Side-chain changes in a minibinder against a Salinisphaera hemerythrin-like protein

The starting design was a 79-residue helical minibinder that laid its first helix across the helices of a hemerythrin-like domain-containing protein from Salinisphaera. All structures and binding outcomes here were computed, not measured in an experiment.

Target: MHDISEALRLPNRETLPPEIAFLRERYPKSRWQVHENYGELAAFWLEVHDSLRAQGGALQRMAREFREGERGGATAFQRTFMPRLGHYLQHLEGHHHIEDAHYFPRVRALDRRMRVGFDLLENDHEIIQAAVLHAADSARALMQALARGEDAGRFAADDYIADADRLLALLAQHLTDEEDLVIPGMLEYTERPLR

Starting design: DDEIFDFLLKIVNDFYENAFWDFAENGDEDVLKLYSKDEIKLIKKVSKIVLKADSWDDFSEEDKEFLRKAYKILKKIRQ

Here is the predicted structure of the unmutated complex.
Amino acid sequence: MHDISEALRLPNRETLPPEIAFLRERYPKSRWQVHENYGELAAFWLEVHDSLRAQGGALQRMAREFREGERGGATAFQRTFMPRLGHYLQHLEGHHHIEDAHYFPRVRALDRRMRVGFDLLENDHEIIQAAVLHAADSARALMQALARGEDAGRFAADDYIADADRLLALLAQHLTDEEDLVIPGMLEYTERPLR
Amino acid sequence: DDEIFDFLLKIVNDFYENAFWDFAENGDEDVLKLYSKDEIKLIKKVSKIVLKADSWDDFSEEDKEFLRKAYKILKKIRQ
Repeated sequence: MHDISEALRLPNRETLPPEIAFLRERYPKSRWQVHENYGELAAFWLEVHDSLRAQGGALQRMAREFREGERGGATAFQRTFMPRLGHYLQHLEGHHHIEDAHYFPRVRALDRRMRVGFDLLENDHEIIQAAVLHAADSARALMQALARGEDAGRFAADDYIADADRLLALLAQHLTDEEDLVIPGMLEYTERPLR
Repeated sequence: DDEIFDFLLKIVNDFYENAFWDFAENGDEDVLKLYSKDEIKLIKKVSKIVLKADSWDDFSEEDKEFLRKAYKILKKIRQ
């Protein structure tokens, strides 16, 4: 916790330093799927990350379309947005819980050079969870405003959209950096130690 | 419609969470004991289609027909 430099904290991070992402050059992304150690766990992990990116983007676009589109969309937006957001945020939290409880400790143990990177990634999950709670709060406020009228809802959408943009930017950086540690780690040491 | 889309997205999310836990709990290539091989194949195909769209209206008529069929199958299995 106190060992994380401010520049490497998720909101400030643009890329992992090479000494932290120490297998990234050895296992470039274009060669991951052809490697003999690329297995079902790596494939599922990447598929979950693609799903989280896609669904987050779709929710963001839905809110923007409501805010910036023609009037009359409030009823359809109300009906679809909150259930879908709820499922997405629960899924994101569940994914990170599985990682923190089982996978991250095991990837961390593959090589002592993983330790700093996984301290960062675990801290990322705390930062992302705070952003999730903030977005959930602004989404709730948006739904309350919609109950008063579509114009009130459209104004309240600005706060949610800002929170969603922040959450998705944090998530995009985190998922990329995690993949740069986890996937090369599995290619180097196989998937067996992570099971 | 929106109900079909939301159901299928939830099925996809549940699948990826369950697969992740199943790998952790069982440690085997055959660890997805909650799902048949045919079901996994169907869910993965559904995933590729539903993750490209923001709403039901974004789907082609061909994709809508496929998703309606998948919905009927998966609803029976996962209800």

At one end of that helix, the binder's Asp2 and Asp6 formed salt bridges with the target's Arg79 and Arg84. Farther along, binder Tyr16, Phe20 and Phe23 covered a largely hydrophobic surface around target Phe44 and Ile98. The binder's third helix and the following loop added contacts alongside.

1. The first variant combined Asp2→Arg, Phe15→Leu, Asp28→Lys and Leu51→Tyr. Asp2 had paired with target Arg79, Phe15 had touched target Phe44, Asp28 had grazed target Arg195, and Leu51 had rested on target Ser51, Ala54 and Gln55. The variant scored far below the start. It could not be placed reliably; reversing a salt bridge's charge may have hurt, but no change was isolated.

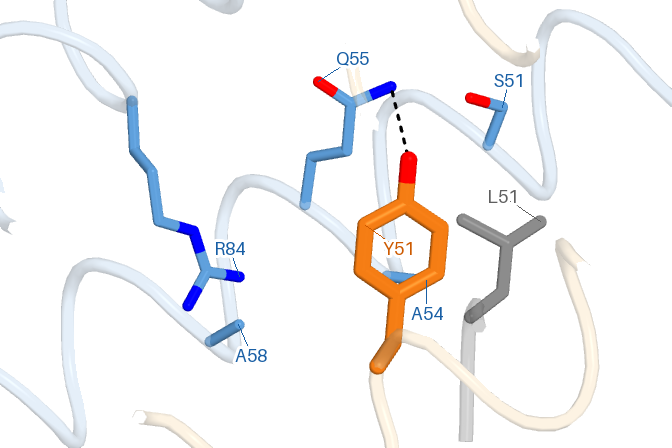
Leu51→Tyr near target Ser51, Ala54 and Gln55, with the old side chain gray, the new one orange and target residues blue. In every panel, a dashed line is a polar contact in that particular model; a bond that most other predictions lack is treated as absent in the text.

2. Next came Asn13→Asp, Phe15→Met, Phe23→Leu and Asp54→Asn. Asn13 had hydrogen-bonded to target Gln55, both phenylalanines had touched target Phe44, and Asp54, in the loop, had paired with target Arg61. The predicted loss was large. With no trustworthy pose, the cause remained open.

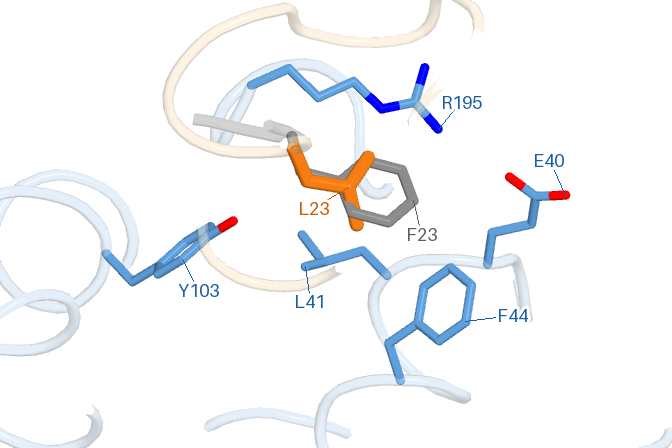
Phe23→Leu beside target Glu40, Leu41 and Phe44.

3. Phe23→Tyr added a hydroxyl to a first-helix ring lying against target Glu40, Leu41, Phe44 and Arg195. It was predicted to be tolerated, without gain, and was not kept. The tyrosine retained target Leu41 and hydrogen-bonded to target Glu191, perhaps offsetting the lost packing.

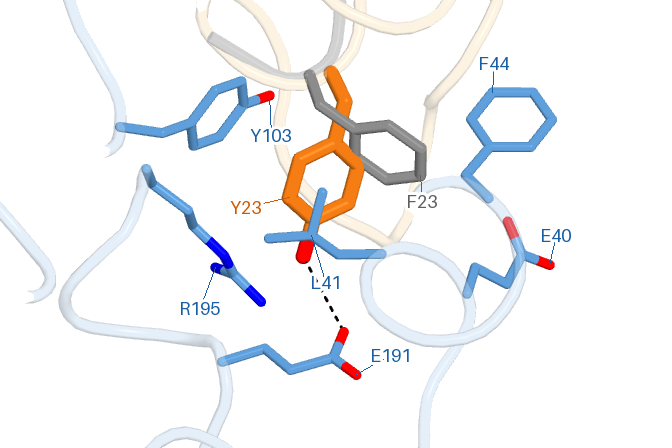
Phe23→Tyr with target Leu41, Phe44 and Glu191.

4. Phe5→Gln, Glu17→Gln, Phe20→Thr and Ala24→Asn ran along the first helix. The old residues had met, respectively, the target's Arg84, His91, pocket around Trp45 and Ile98, and His102. This variant was predicted to bind far worse. Gln5 only brushed Arg84 and Thr20 reached less of the pocket, while Gln17 and Asn24 stayed against their histidines. Lost hydrophobic packing plausibly contributed, though no single position could be blamed.

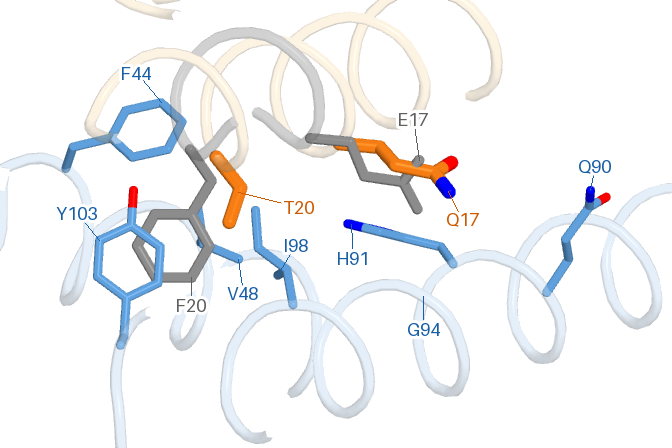
Phe20→Thr and Glu17→Gln among target Phe44, His91, Ile98 and Tyr103.

5. Glu17→His, Trp21→Val, Phe23→Asn and Asp54→Tyr replaced residues that had engaged target His91, Ile98, Phe44 and Arg61, in that order. The variant scored level with the start, which remained the working design. His17 touched target Gly94, Val21 lost steady contact, Asn23 hydrogen-bonded to target Tyr103, and Tyr54 reached target Met62 and Glu65. The new contacts may have balanced those given up.

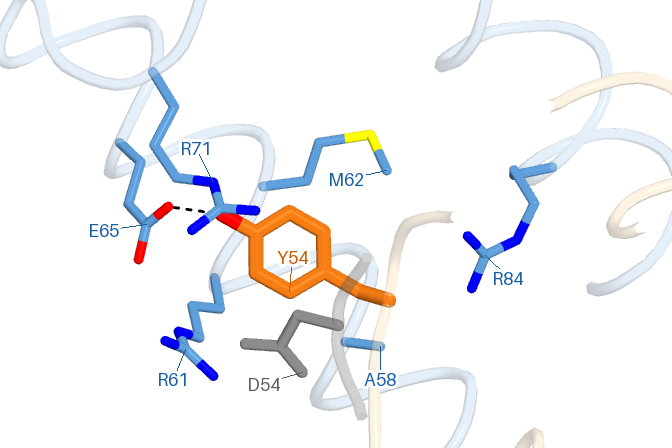
Asp54→Tyr near target Arg61, Met62 and Glu65.

6. Glu29→Gln removed a second-helix charge that had no lasting contact with the target. Predicted binding was essentially unchanged, and the change was dropped. Gln29 found no partner either, which probably explained the indifference.

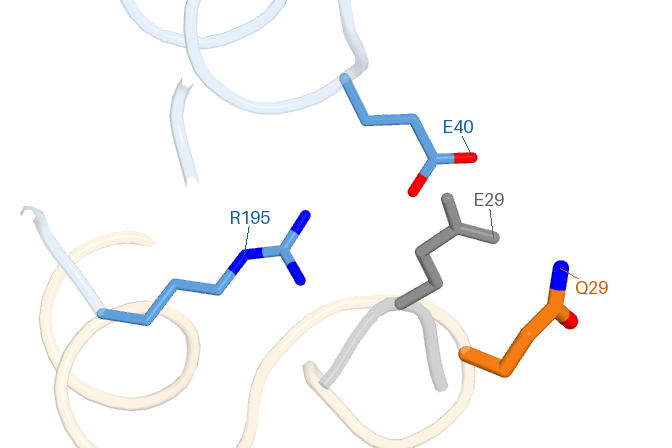
Glu29→Gln, shown with target Glu40 and Arg195.

7. Phe23→Asp put a short acid in place of the ring beside target Glu40, Leu41 and Phe44. This was predicted to be severely damaging. No dependable pose emerged. Since the similarly sized asparagine had been tolerated in variant 5, repulsion from target Glu40 and Glu191 seemed a likelier cause than losing the ring.

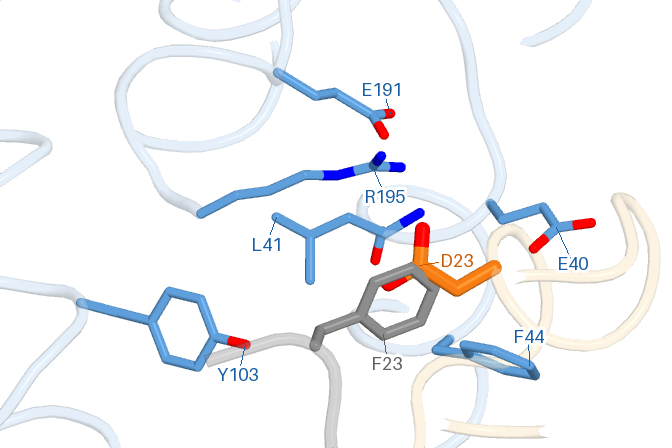
Phe23→Asp, laid onto the earlier design's pose, near target Glu40, Phe44 and Glu191.

8. Leu9→Glu and Leu51→Tyr altered leucines on the first and third helices. Both had touched target Gln55, and Leu9 also target Arg84. The pair scored far below the working design. Glu9 formed a salt bridge with Arg84 while binder Asp6 lost its own, and Tyr51 hydrogen-bonded to Gln55. Partly burying a charge or crowding in a ring may have outweighed those bonds.

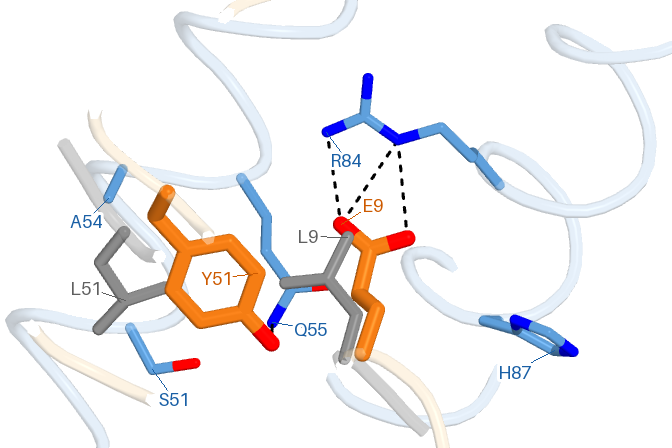
Leu51→Tyr and Leu9→Glu with target Ser51, Gln55 and Arg84.

9. Glu17→Tyr replaced a first-helix acid that had hydrogen-bonded to target His91. The variant was predicted to bind better and became the working design. Tyr17 lay on target Gly94 and Ile98. Glycine leaves a hollow on a helix surface, and a flat ring probably covered it better than a carboxylate could.

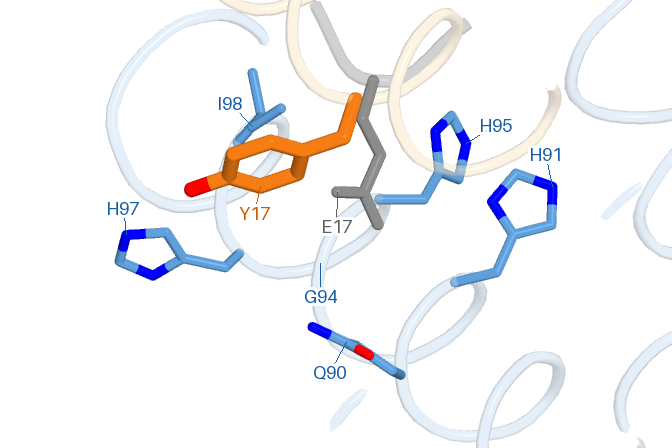
Glu17→Tyr beside target His91, Gly94 and Ile98.

10. Asn13→Glu and Asp54→Tyr revisited the binder's hydrogen bond to target Gln55 and salt bridge to target Arg61. A large predicted loss followed. Glu13 bonded to target His87 instead, Tyr54 lay on target Met62, Glu65 and Arg71, and the start of the first helix lost contacts. Tyr54 had been tolerated in variant 5, so suspicion fell on an acid at position 13, a feature shared with variant 2.

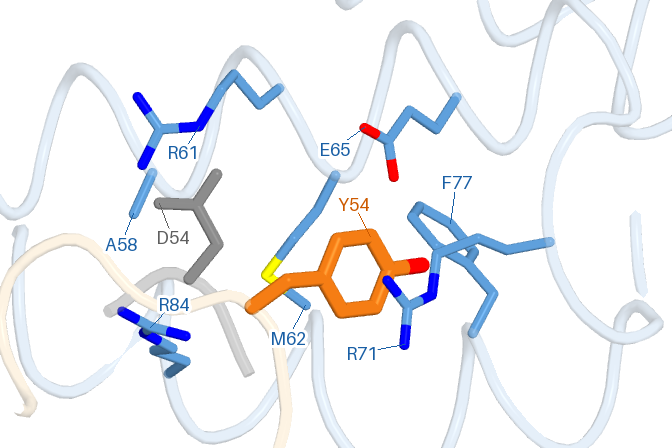
Asp54→Tyr among target Met62, Glu65 and Arg71.

11. Phe20→Ala removed the ring from the pocket lined by target Leu41, Trp45, His95 and Ile98. It scored about the same as the working design, which kept its phenylalanine. Ala20 still touched target Phe44 and Ile98 and preserved the backbone hydrogen bond to target Tyr103. The contacts did not explain why so much packing was dispensable.

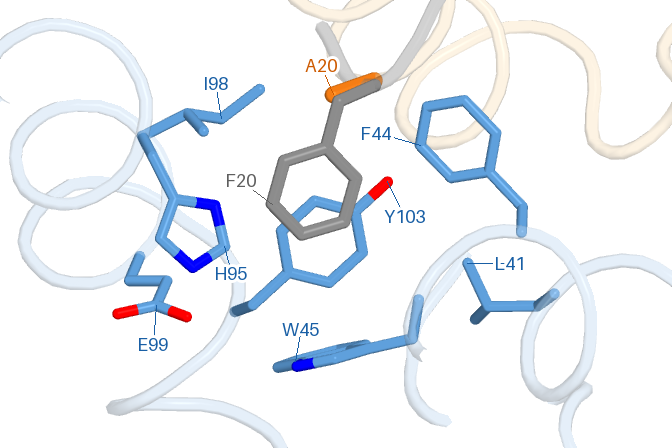
Phe20→Ala with target Phe44, Trp45, Ile98 and Tyr103.

12. Leu9→His, Phe15→Thr, Phe23→Val and Glu29→Arg came together. Leu9 had leaned on target Gln55 and Arg84, Phe15 had skimmed target Phe44, Phe23 had pressed against it, and Glu29 had been free. The combination was predicted to bind much worse. Its placement was uncertain, but threonine and valine both favor helices poorly and might have unsettled the first helix.

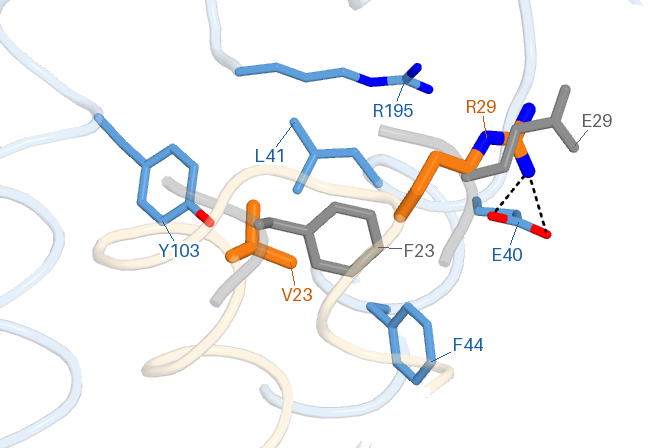
Phe23→Val and Glu29→Arg near target Glu40, Leu41 and Arg195.

13. Tyr16→His and Ser55→Tyr changed a first-helix ring that had touched target Phe44, Glu47, Val48, Ser51 and His91, and a loop residue without a steady partner. The pair scored above the working design and was carried forward. His16 kept much of the packing and the hydrogen bond to Glu47. Tyr55 reached target Met62 and Ala76, and binder Asp58 gained a salt bridge with target Arg71. The wider footprint was a plausible reason, although neither change was tested alone.

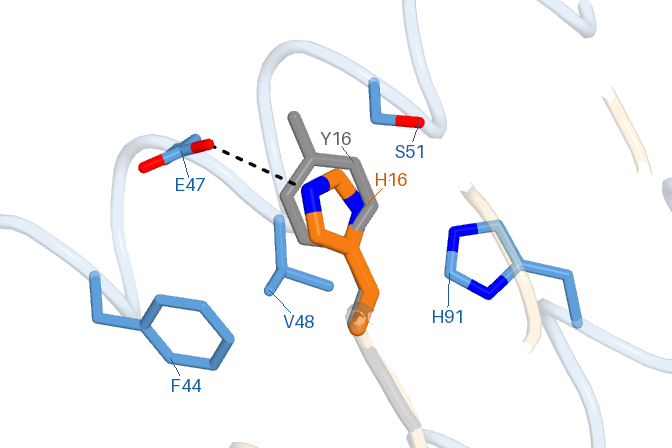
Tyr16→His beside target Phe44, Glu47, Val48 and His91.

14. Phe5→Gln, His16→Ser, Tyr17→Ile and Ala24→Tyr replaced residues resting on target Arg84, Val48, Gly94 and His102, respectively. The set was predicted to be highly damaging. Gln5 hydrogen-bonded to Arg84, Ile17 stayed on Gly94 and Tyr24 reached target Arg106, but Ser16 hardly met the target. A gap at the center may have cost more than the ends gained.

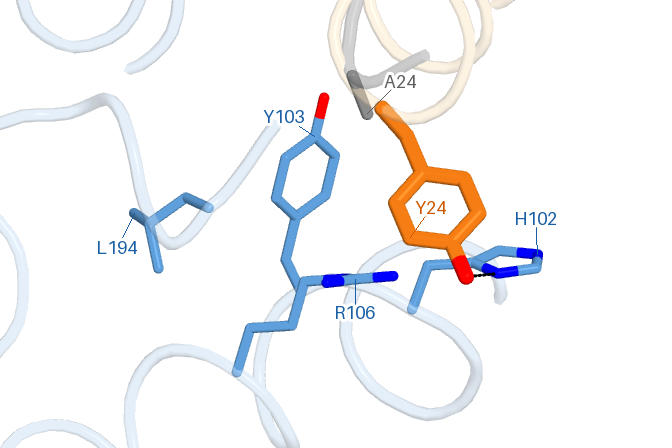
Ala24→Tyr with target His102, Tyr103 and Arg106.

15. Asp6→Leu, Trp21→Leu, Asp22→Ala and Asp28→Met spanned the first two helices. Asp6 had by then hydrogen-bonded to target His87, Trp21 had touched target Ile98, and the other two had lacked steady contacts. The result was a predicted gain, and all four entered the working design. Leu6 settled against target Pro83 and Arg84, Leu21 against target Ile98 and His102, and Met28 against target Glu40, while Ala22 stayed free. Added nonpolar contact and less negative charge near the target's glutamates may both have helped.

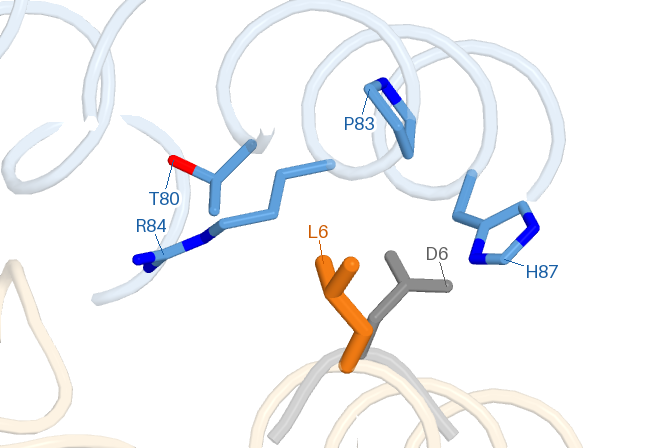
Asp6→Leu near target Pro83, Arg84 and His87.

16. His16→Asn and Asp54→Val replaced a ring on target Phe44 and Val48, and an acid paired with target Arg61 but close to target Glu65. Predicted binding held about steady, and neither was adopted. Asn16 kept Val48 and hydrogen-bonded to target Ser51, while Val54 touched target Met62. Relief of charge repulsion may have compensated for the lost salt bridge.

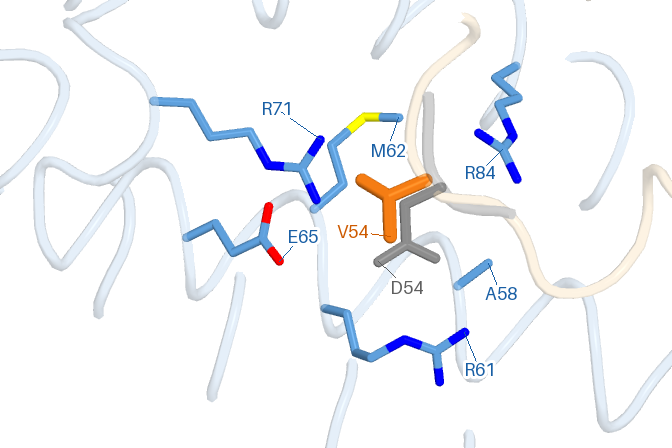
Asp54→Val beside target Arg61, Met62 and Glu65.

The best design was variant 15, predicted to bind far better than the start, with a confidently modelled interface. It carried Asp6→Leu, Tyr16→His, Glu17→Tyr, Trp21→Leu, Asp22→Ala, Asp28→Met and Ser55→Tyr.

Final design: DDEIFLFLLKIVNDFHYNAFLAFAENGMEDVLKLYSKDEIKLIKKVSKIVLKADYWDDFSEEDKEFLRKAYKILKKIRQ

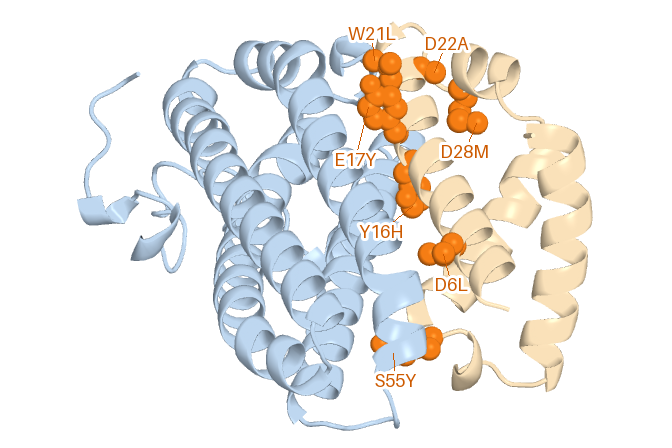
The whole final complex, with the target pale blue, the binder pale orange and side chains differing from the start as orange spheres.

The predictions favored a binder whose first helix carried the interface with mostly uncharged side chains. The clearest preference was for tyrosine at 17, over target Gly94 and Ile98. Within combined changes, they also favored leucines at 6 and 21, methionine at 28, histidine at 16, and a loop tyrosine at 55 reaching toward target Met62. Binder position 20 tolerated alanine, 23 accepted tyrosine or asparagine, and 54 did not need its salt bridge.

The predictions argued against aspartate at binder position 23 and, less certainly, against any acid at 13, where a neutral asparagine bonded to target Gln55. The binder's Phe5, Leu9, Phe15, Ala24 and Leu51 were changed only in combinations with large predicted losses, so the cautious reading was to keep those nonpolar side chains at their original size.